Side-chain changes in a minibinder against a Roseateles CpXC domain-containing protein

The target was a CpXC domain-containing protein from Roseateles, and the sequence used may represent one domain of it. The site combined helices, strands and loops, with both nonpolar and charged side chains.

Target sequence: MSRLFSQTFSCSHCGAPQEMGIVASINADRRPDLREAVLDDRYQRGECSACGKGYRVEPDLTYLDVGRGQWILVRPASHLAEWAPTEALAAAAFDRAHGAGAPDEAQEAGLQPRLAFGWPAFREKLLCAAHGLDDVALELAKLAVMRSARDLPLDDALELRLSAVAADTLTLTWTMAGGDLAVEQLTLPRALLDGLAHDVAWAPARAELTAGPYVDLNRLLVPADEAA

Starting binder, 78 residues: QDEEDEEEFEEIREYILDRFRLFRKTEDEEEAWEIVDEIREALEELEEKFPKNAKFRFYDRKFSFYLELIVDKLKKKR

The two are predicted to dock like this:
Amino acid sequence: MSRLFSQTFSCSHCGAPQEMGIVASINADRRPDLREAVLDDRYQRGECSACGKGYRVEPDLTYLDVGRGQWILVRPASHLAEWAPTEALAAAAFDRAHGAGAPDEAQEAGLQPRLAFGWPAFREKLLCAAHGLDDVALELAKLAVMRSARDLPLDDALELRLSAVAADTLTLTWTMAGGDLAVEQLTLPRALLDGLAHDVAWAPARAELTAGPYVDLNRLLVPADEAA
Amino acid sequence: QDEEDEEEFEEIREYILDRFRLFRKTEDEEEAWEIVDEIREALEELEEKFPKNAKFRFYDRKFSFYLELIVDKLKKKR
Repeated sequence: MSRLFSQTFSCSHCGAPQEMGIVASINADRRPDLREAVLDDRYQRGECSACGKGYRVEPDLTYLDVGRGQWILVRPASHLAEWAPTEALAAAAFDRAHGAGAPDEAQEAGLQPRLAFGWPAFREKLLCAAHGLDDVALELAKLAVMRSARDLPLDDALELRLSAVAADTLTLTWTMAGGDLAVEQLTLPRALLDGLAHDVAWAPARAELTAGPYVDLNRLLVPADEAA
Repeated sequence: QDEEDEEEFEEIREYILDRFRLFRKTEDEEEAWEIVDEIREALEELEEKFPKNAKFRFYDRKFSFYLELIVDKLKKKR
């Protein structure tokens, strides 16, 4: 049974107290409507009861979709700088729930654990599964595009995120990690992912991306270290 | 203390962002290299002032990656 838990917060525009029902977990096999709400970029949005301005509560949840092989720990975008210790927590949580540390009947061999920060990164993982895309190859494609593109909106607050999938093309959008500002878009061919998946020149980057559940370009940009 | 560090970091961050925006508009190679040098100096300032702050280091490394990208692009124009 899924239960809504009320969270109280202040409107970022006017300061008025607000309340929204949120969930700490999504089981997409039982609630595909919640998966679709995330894919439609609609989930956990509201309007301030005092000033009428729209808002969105950051994700802080566990997502399970056995039918698509996904287990995703989703943390608020504000925690992005702590990705390395968060990755360790995600790996341990997955192991206890579905991995070698779980009871035999709870083990799910087809699940690939992932960690994502913010709605755009979370939605991106769902788009990959929905369209049969290799999310490791996608992160390599982002790096390849950034190296080859002539003109980029380089901003530390922006991330390049998959936003749409068509038959032969992928649309990527430069957006804030929190998800409410999209700046620019680009497209790339789906076939690029197949080429990158097997290209030996990318083997070191691929090995680093798959060293844990944080499969994200930021892992390559900001390696884990003891500072902090 | 923490609030003063955040304000100082944000000032340097906004300068670096302005330099990346200027680089994007610049067509002259000599001016582009000057902008690269300005960004490099600002990043050295961040590392000097905040070497142990994990949050600031995350964004400093992201900027450093971006600087390397534009340096590589300038070198390839030959």

The binder met the target through its helices 1 and 3, facing the loop from Ala149 to Leu158 and neighboring patches around Leu80, Met146 and Leu221. All structures and binding outcomes here were computed, and none was measured. Each mutant was built on the best design so far, called the working design, and compared with it.

The first mutant combined Ala54Lys and Lys55Glu in helix 3, where the original residues touched target Ala228 and Ala81, respectively. It was expected to bind about as well as the working design and was not kept. Both new side chains retained those partners, suggesting little preference for charge here.

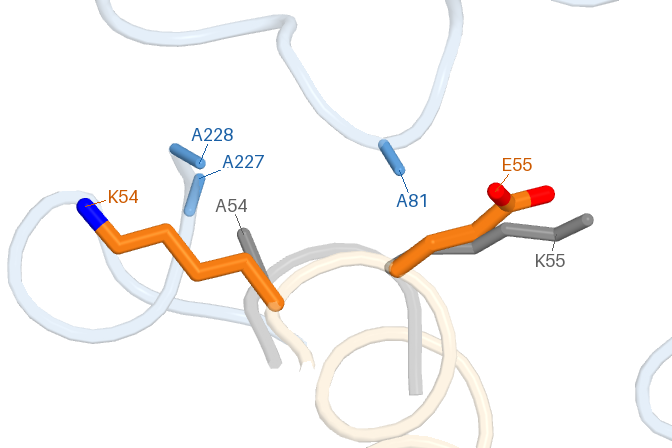
Ala54Lys and Lys55Glu near target Ala81, Ala227 and Ala228, with old side chains gray, new ones orange and target residues blue. These views use one predicted model apiece and draw its polar contacts as dashes; some don't hold up in repeat predictions, and the text doesn't count them.

Phe58Met and Tyr66His altered two rings on helix 3. Phe58 had rested against target Leu80, Ala81, Trp83 and Val222, and Tyr66 against target Met146, Leu154 and Asp155. This mutant was expected to be a much weaker binder. It could not be placed reliably on the target, perhaps because flexible methionine and polar histidine covered these largely nonpolar patches poorly.

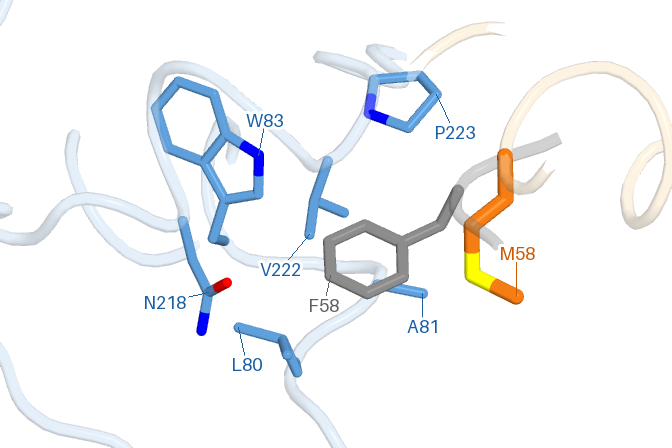
Phe58Met with target Leu80, Ala81, Trp83 and Val222.

Arg13Lys in helix 1 was paired with Arg57Thr in helix 3. Arg13 had formed salt bridges to target Asp155 and Asp156, and Arg57 to target Asp225. A weaker binder was expected. Lys13 bridged only to Asp156, and Thr57 found no lasting partner, so reduced charge pairing was a likely cause.

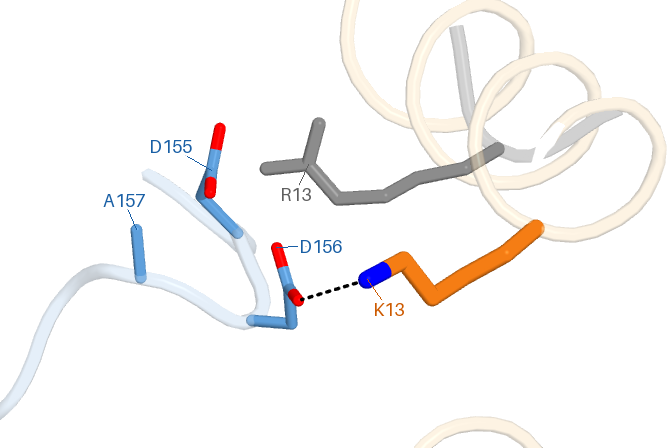
Arg13Lys with target Asp155, Asp156 and Ala157.

Another mutant carried Phe20Val, Lys52Ser and Phe58Met. Phe20, in helix 1, had touched target Leu154, the loop residue Lys52 had no regular partner, and Phe58 lay on the Leu80 patch. The result was expected to be a far weaker binder. Val20 still reached Leu154 and Ser52 remained free, but Met58 touched only target Val222 and Pro223. Leaving Leu80, Ala81 and Trp83 may have been costly, as may the smaller side chain at position 20.

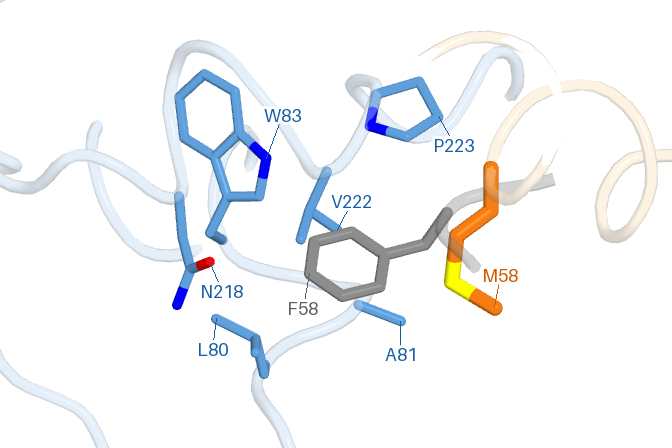
Phe58Met beside target Leu80, Ala81, Val222 and Pro223.

Phe58Met was also combined with Leu17Ile, at a helix 1 position that lay against target Asp155. This pair was expected to be a much weaker binder. Ile17 preserved its contact, whereas Met58 again left the Leu80 patch for Val222 and Pro223. The recurring shift suggested that a broad ring suited position 58, although Phe58Met was never tested alone.

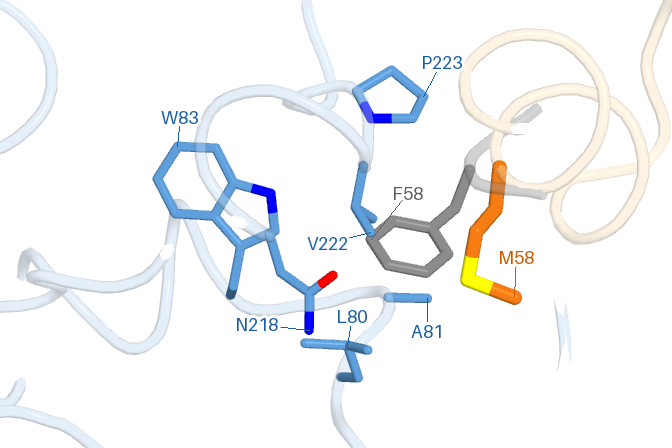
Phe58Met near target Leu80, Trp83, Val222 and Pro223.

Arg24Met and Lys55Leu came next. Arg24, in helix 1, had lain along target Asp151, Leu152 and Pro153 and formed salt bridges to Asp151 and Glu184, while Lys55 had touched target Ala81. The mutant was expected to be a weaker binder. Met24 contacted Asp151, Leu152 and Leu154, and Leu55 only grazed Ala81. The missing salt bridges were the likelier explanation.

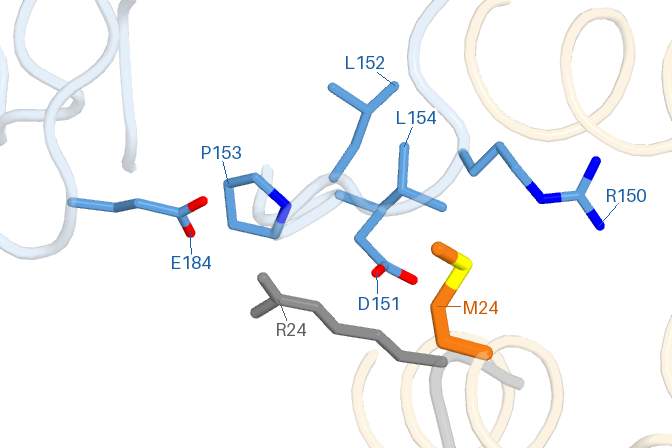
Arg24Met with target Asp151, Leu152, Leu154 and Glu184.

Arg21Tyr, Lys52Arg and Tyr66Ala were made together. Arg21, in helix 1, had only brushed target Asp155, Lys52 had no consistent contact, and Tyr66 had covered target Met146, Leu154 and Asp155. A far weaker binder was expected, and no dependable complex emerged. Alanine probably left too little bulk at position 66, though the other changes could have contributed.

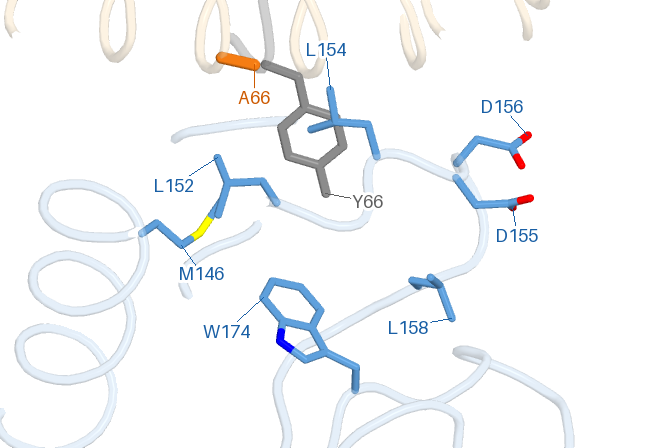
Tyr66Ala with target Met146, Leu154 and Asp155.

Arg24Ile and Phe65Leu replaced the arginine paired with target Asp151 and Glu184 and a helix 3 ring that touched target Leu143 and Leu221. This mutant was expected to be a much weaker binder. Ile24 reached only target Leu154, and Leu65 moved to target Leu217. The lost charge pairs again offered an explanation, possibly compounded by the altered packing.

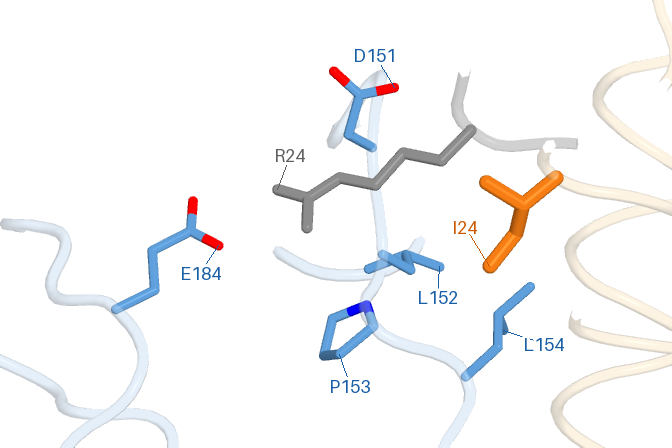
Arg24Ile with target Asp151, Pro153, Leu154 and Glu184.

Leu17Lys, Arg57Pro and Tyr66Lys changed residues that had contacted target Asp155, Asp225 and the Leu154 patch, respectively. The combination was expected to be a far weaker binder. Its position on the target was uncertain. Proline can disrupt a helix, and lysine would put a charge against nonpolar surface at position 66, so either might have been responsible.

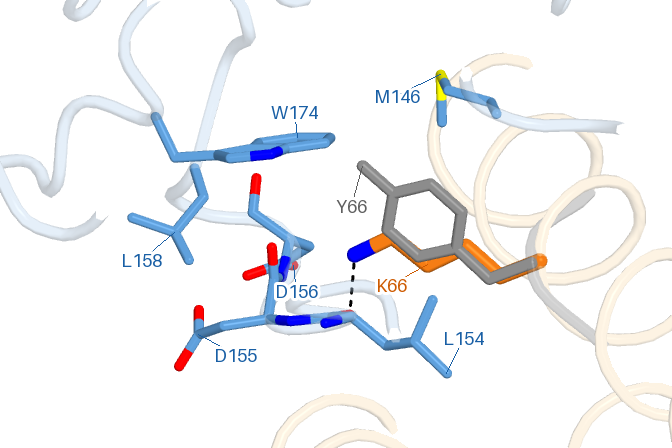
Tyr66Lys with target Met146, Leu154 and Asp155.

Tyr59Phe and Phe63Leu altered two helix 3 rings that both leaned on target Asp156. This mutant was expected to be a stronger binder and became the working design. Both replacements still touched Asp156. Elsewhere, binder Arg57 gained a salt bridge to target Glu226, Tyr66 exchanged target Asp155 for Leu221, and Phe58 lost target Trp83. The local contacts did not explain the gain.

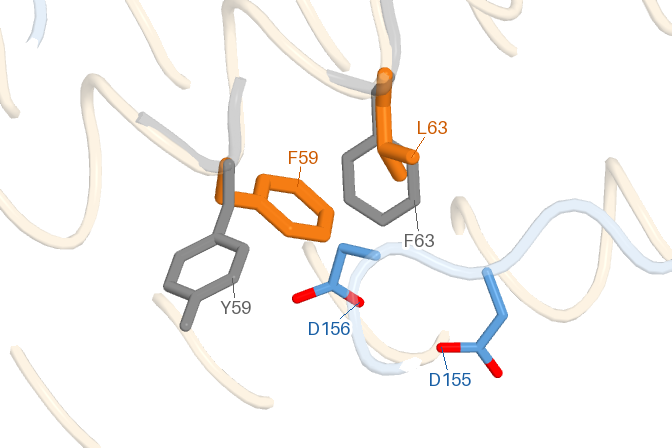
Tyr59Phe and Phe63Leu with target Asp155 and Asp156.

Phe59Arg, Lys73Ile and Lys77Glu were then introduced along helix 3. Phe59 had touched target Asp156, Lys73 had hydrogen-bonded to the backbone of target Met146, Arg147 and Ala149, and Lys77 had no stable partner. A stronger binder was expected, and all three changes entered the working design. Arg59 formed a salt bridge to Asp156, Ile73 lay against Arg147 and Arg150, and Glu77 paired with Arg150. Binder Phe23 and Thr26 also engaged Arg150, while Tyr66 lost Met146. Better charge matching probably helped, since an arginine now faced an acid and two lysines had been removed near target arginines. No change could be credited individually.

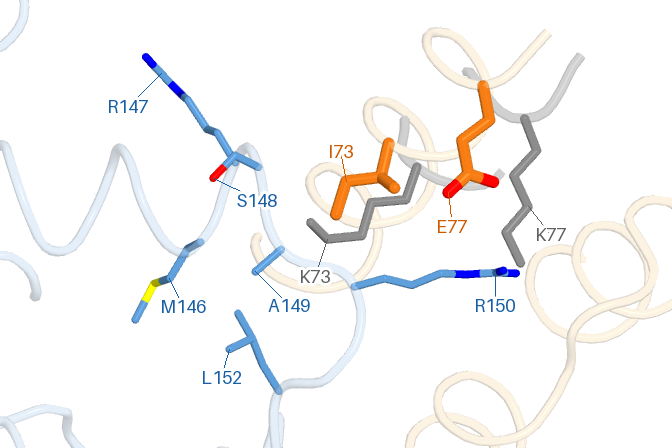
Lys73Ile and Lys77Glu with target Met146, Arg147, Ala149 and Arg150.

Arg13Tyr and Leu69His replaced the arginine bridging target Asp155 and Asp156 and a helix 3 leucine resting on target Met146 and Arg147. The mutant was expected to be a much weaker binder. No reliable arrangement was found, plausibly because tyrosine could not form those salt bridges and histidine was too polar for the leucine's place.

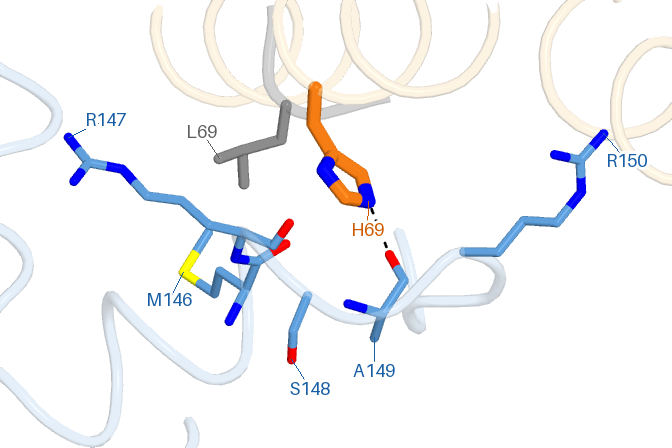
Leu69His with target Met146 and Arg147.

Phe65Ser was paired with Leu74Val. Phe65 had contacted target Leu143 and Leu221, whereas Leu74, also in helix 3, had scarcely reached target Arg150. A far weaker binder was expected, and the complex could not be modelled with confidence. Removing the ring may have left a gap that its unchanged neighbors could not offset, although valine could also have destabilized the helix.

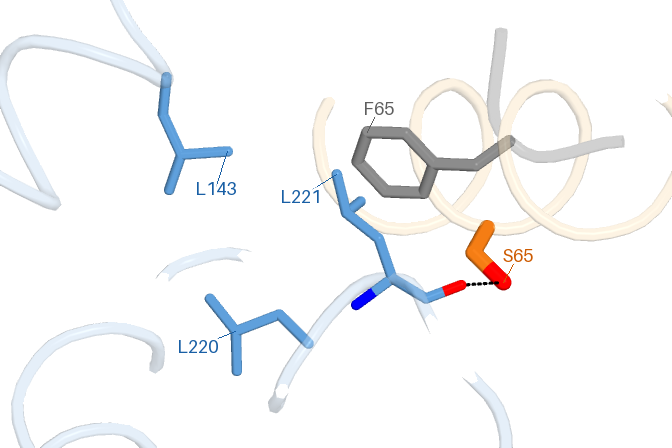
Phe65Ser with target Leu143, Leu220 and Leu221.

In the mutant carrying Arg24Gln and Lys62Ala, both original residues had hydrogen-bonded to the target backbone, Arg24 at Asp151 and Leu152, and Lys62, from helix 3, at Asp156 and Leu158. Arg24 had also held its salt bridges, and Lys62 had touched target Leu221. This was expected to be a much weaker binder. Gln24 bonded to the backbone of Ala149 and Leu152 and touched Arg150, while Ala62 barely reached Asp156 and Val222. Neutral side chains apparently could not replace the two positive ones against this acidic loop.

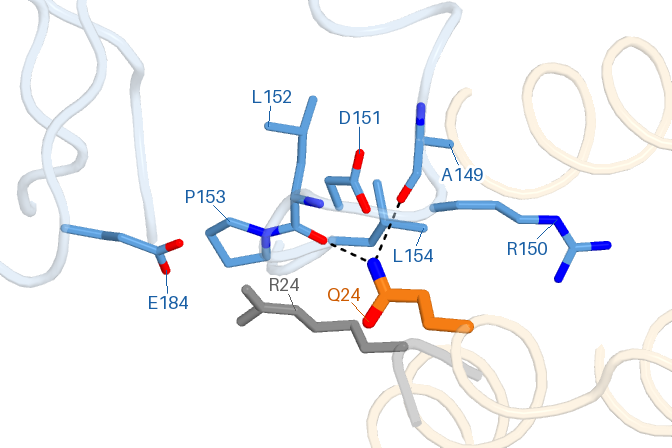
Arg24Gln with target Ala149, Asp151, Leu152 and Glu184.

Phe58Tyr, Phe65Ser and Tyr66Leu changed three rings at once. Phe58 had touched target Leu80, Ala81 and Val222, Phe65 had touched Leu143 and Leu221, and Tyr66 had touched Leu154, Asp155 and Leu221. The mutant was expected to be a comparable binder and was not adopted. Tyr58 kept the ring's contacts and added a hydrogen bond to target Asn218. Ser65 touched Leu221 and bonded to its backbone, and Leu66 retained Leu154 and Asp155. These interactions may have offset the lost bulk, suggesting that tolerance of Ser65 depended on the accompanying changes.

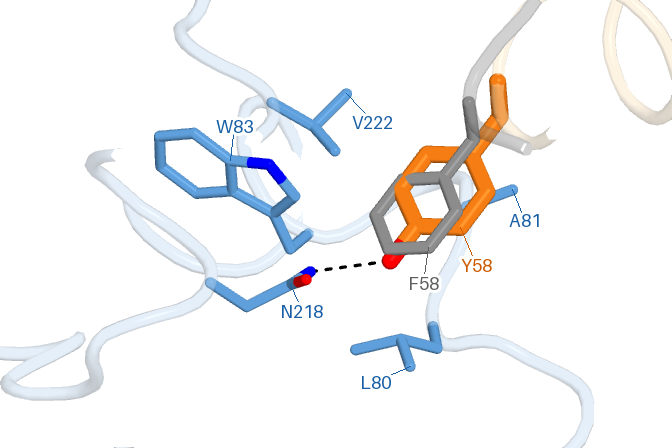
Phe58Tyr with target Leu80, Ala81, Asn218 and Val222.

The best design overall carried Tyr59Arg, Phe63Leu, Lys73Ile and Lys77Glu. It was expected to be a stronger binder than the starting design, and its interface was predicted with confidence.

Final sequence: QDEEDEEEFEEIREYILDRFRLFRKTEDEEEAWEIVDEIREALEELEEKFPKNAKFRFRDRKLSFYLELIVDILKKER

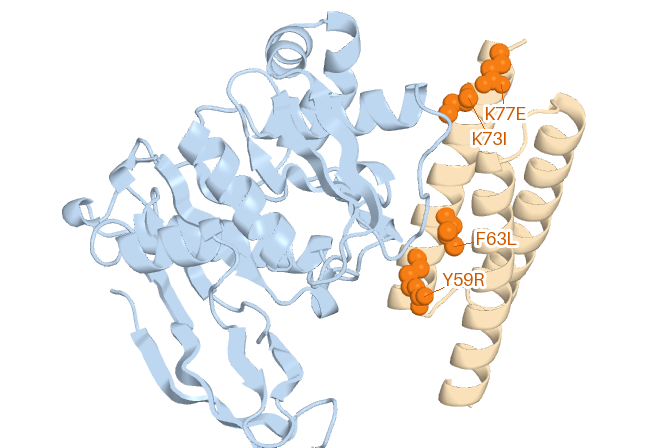
The final complex, with the target pale blue, the binder pale orange and side chains that differ from the start shown as orange spheres.

Although every mutant combined changes, the predictions favored a consistent pattern of charge. Binder Arg13, Arg59 and Lys62 suited the target loop around Asp155 and Asp156, Arg24 suited Asp151 and Glu184, and Arg57 suited the acidic stretch at Glu226. Near target Arg147 and Arg150, they favored nonpolar Ile73 and acidic Glu77 over lysines.

For packing, the predictions favored an aromatic ring at binder position 58, tyrosine or leucine at 66, and retention of Phe20, Leu63 and Leu69. Phenylalanine was the safer choice at 65, where serine was tolerated in only one combination. They argued against mutants that removed the charge at 13, 24, 57 or 62, or placed methionine at 58, histidine at 69, or alanine, histidine or lysine at 66.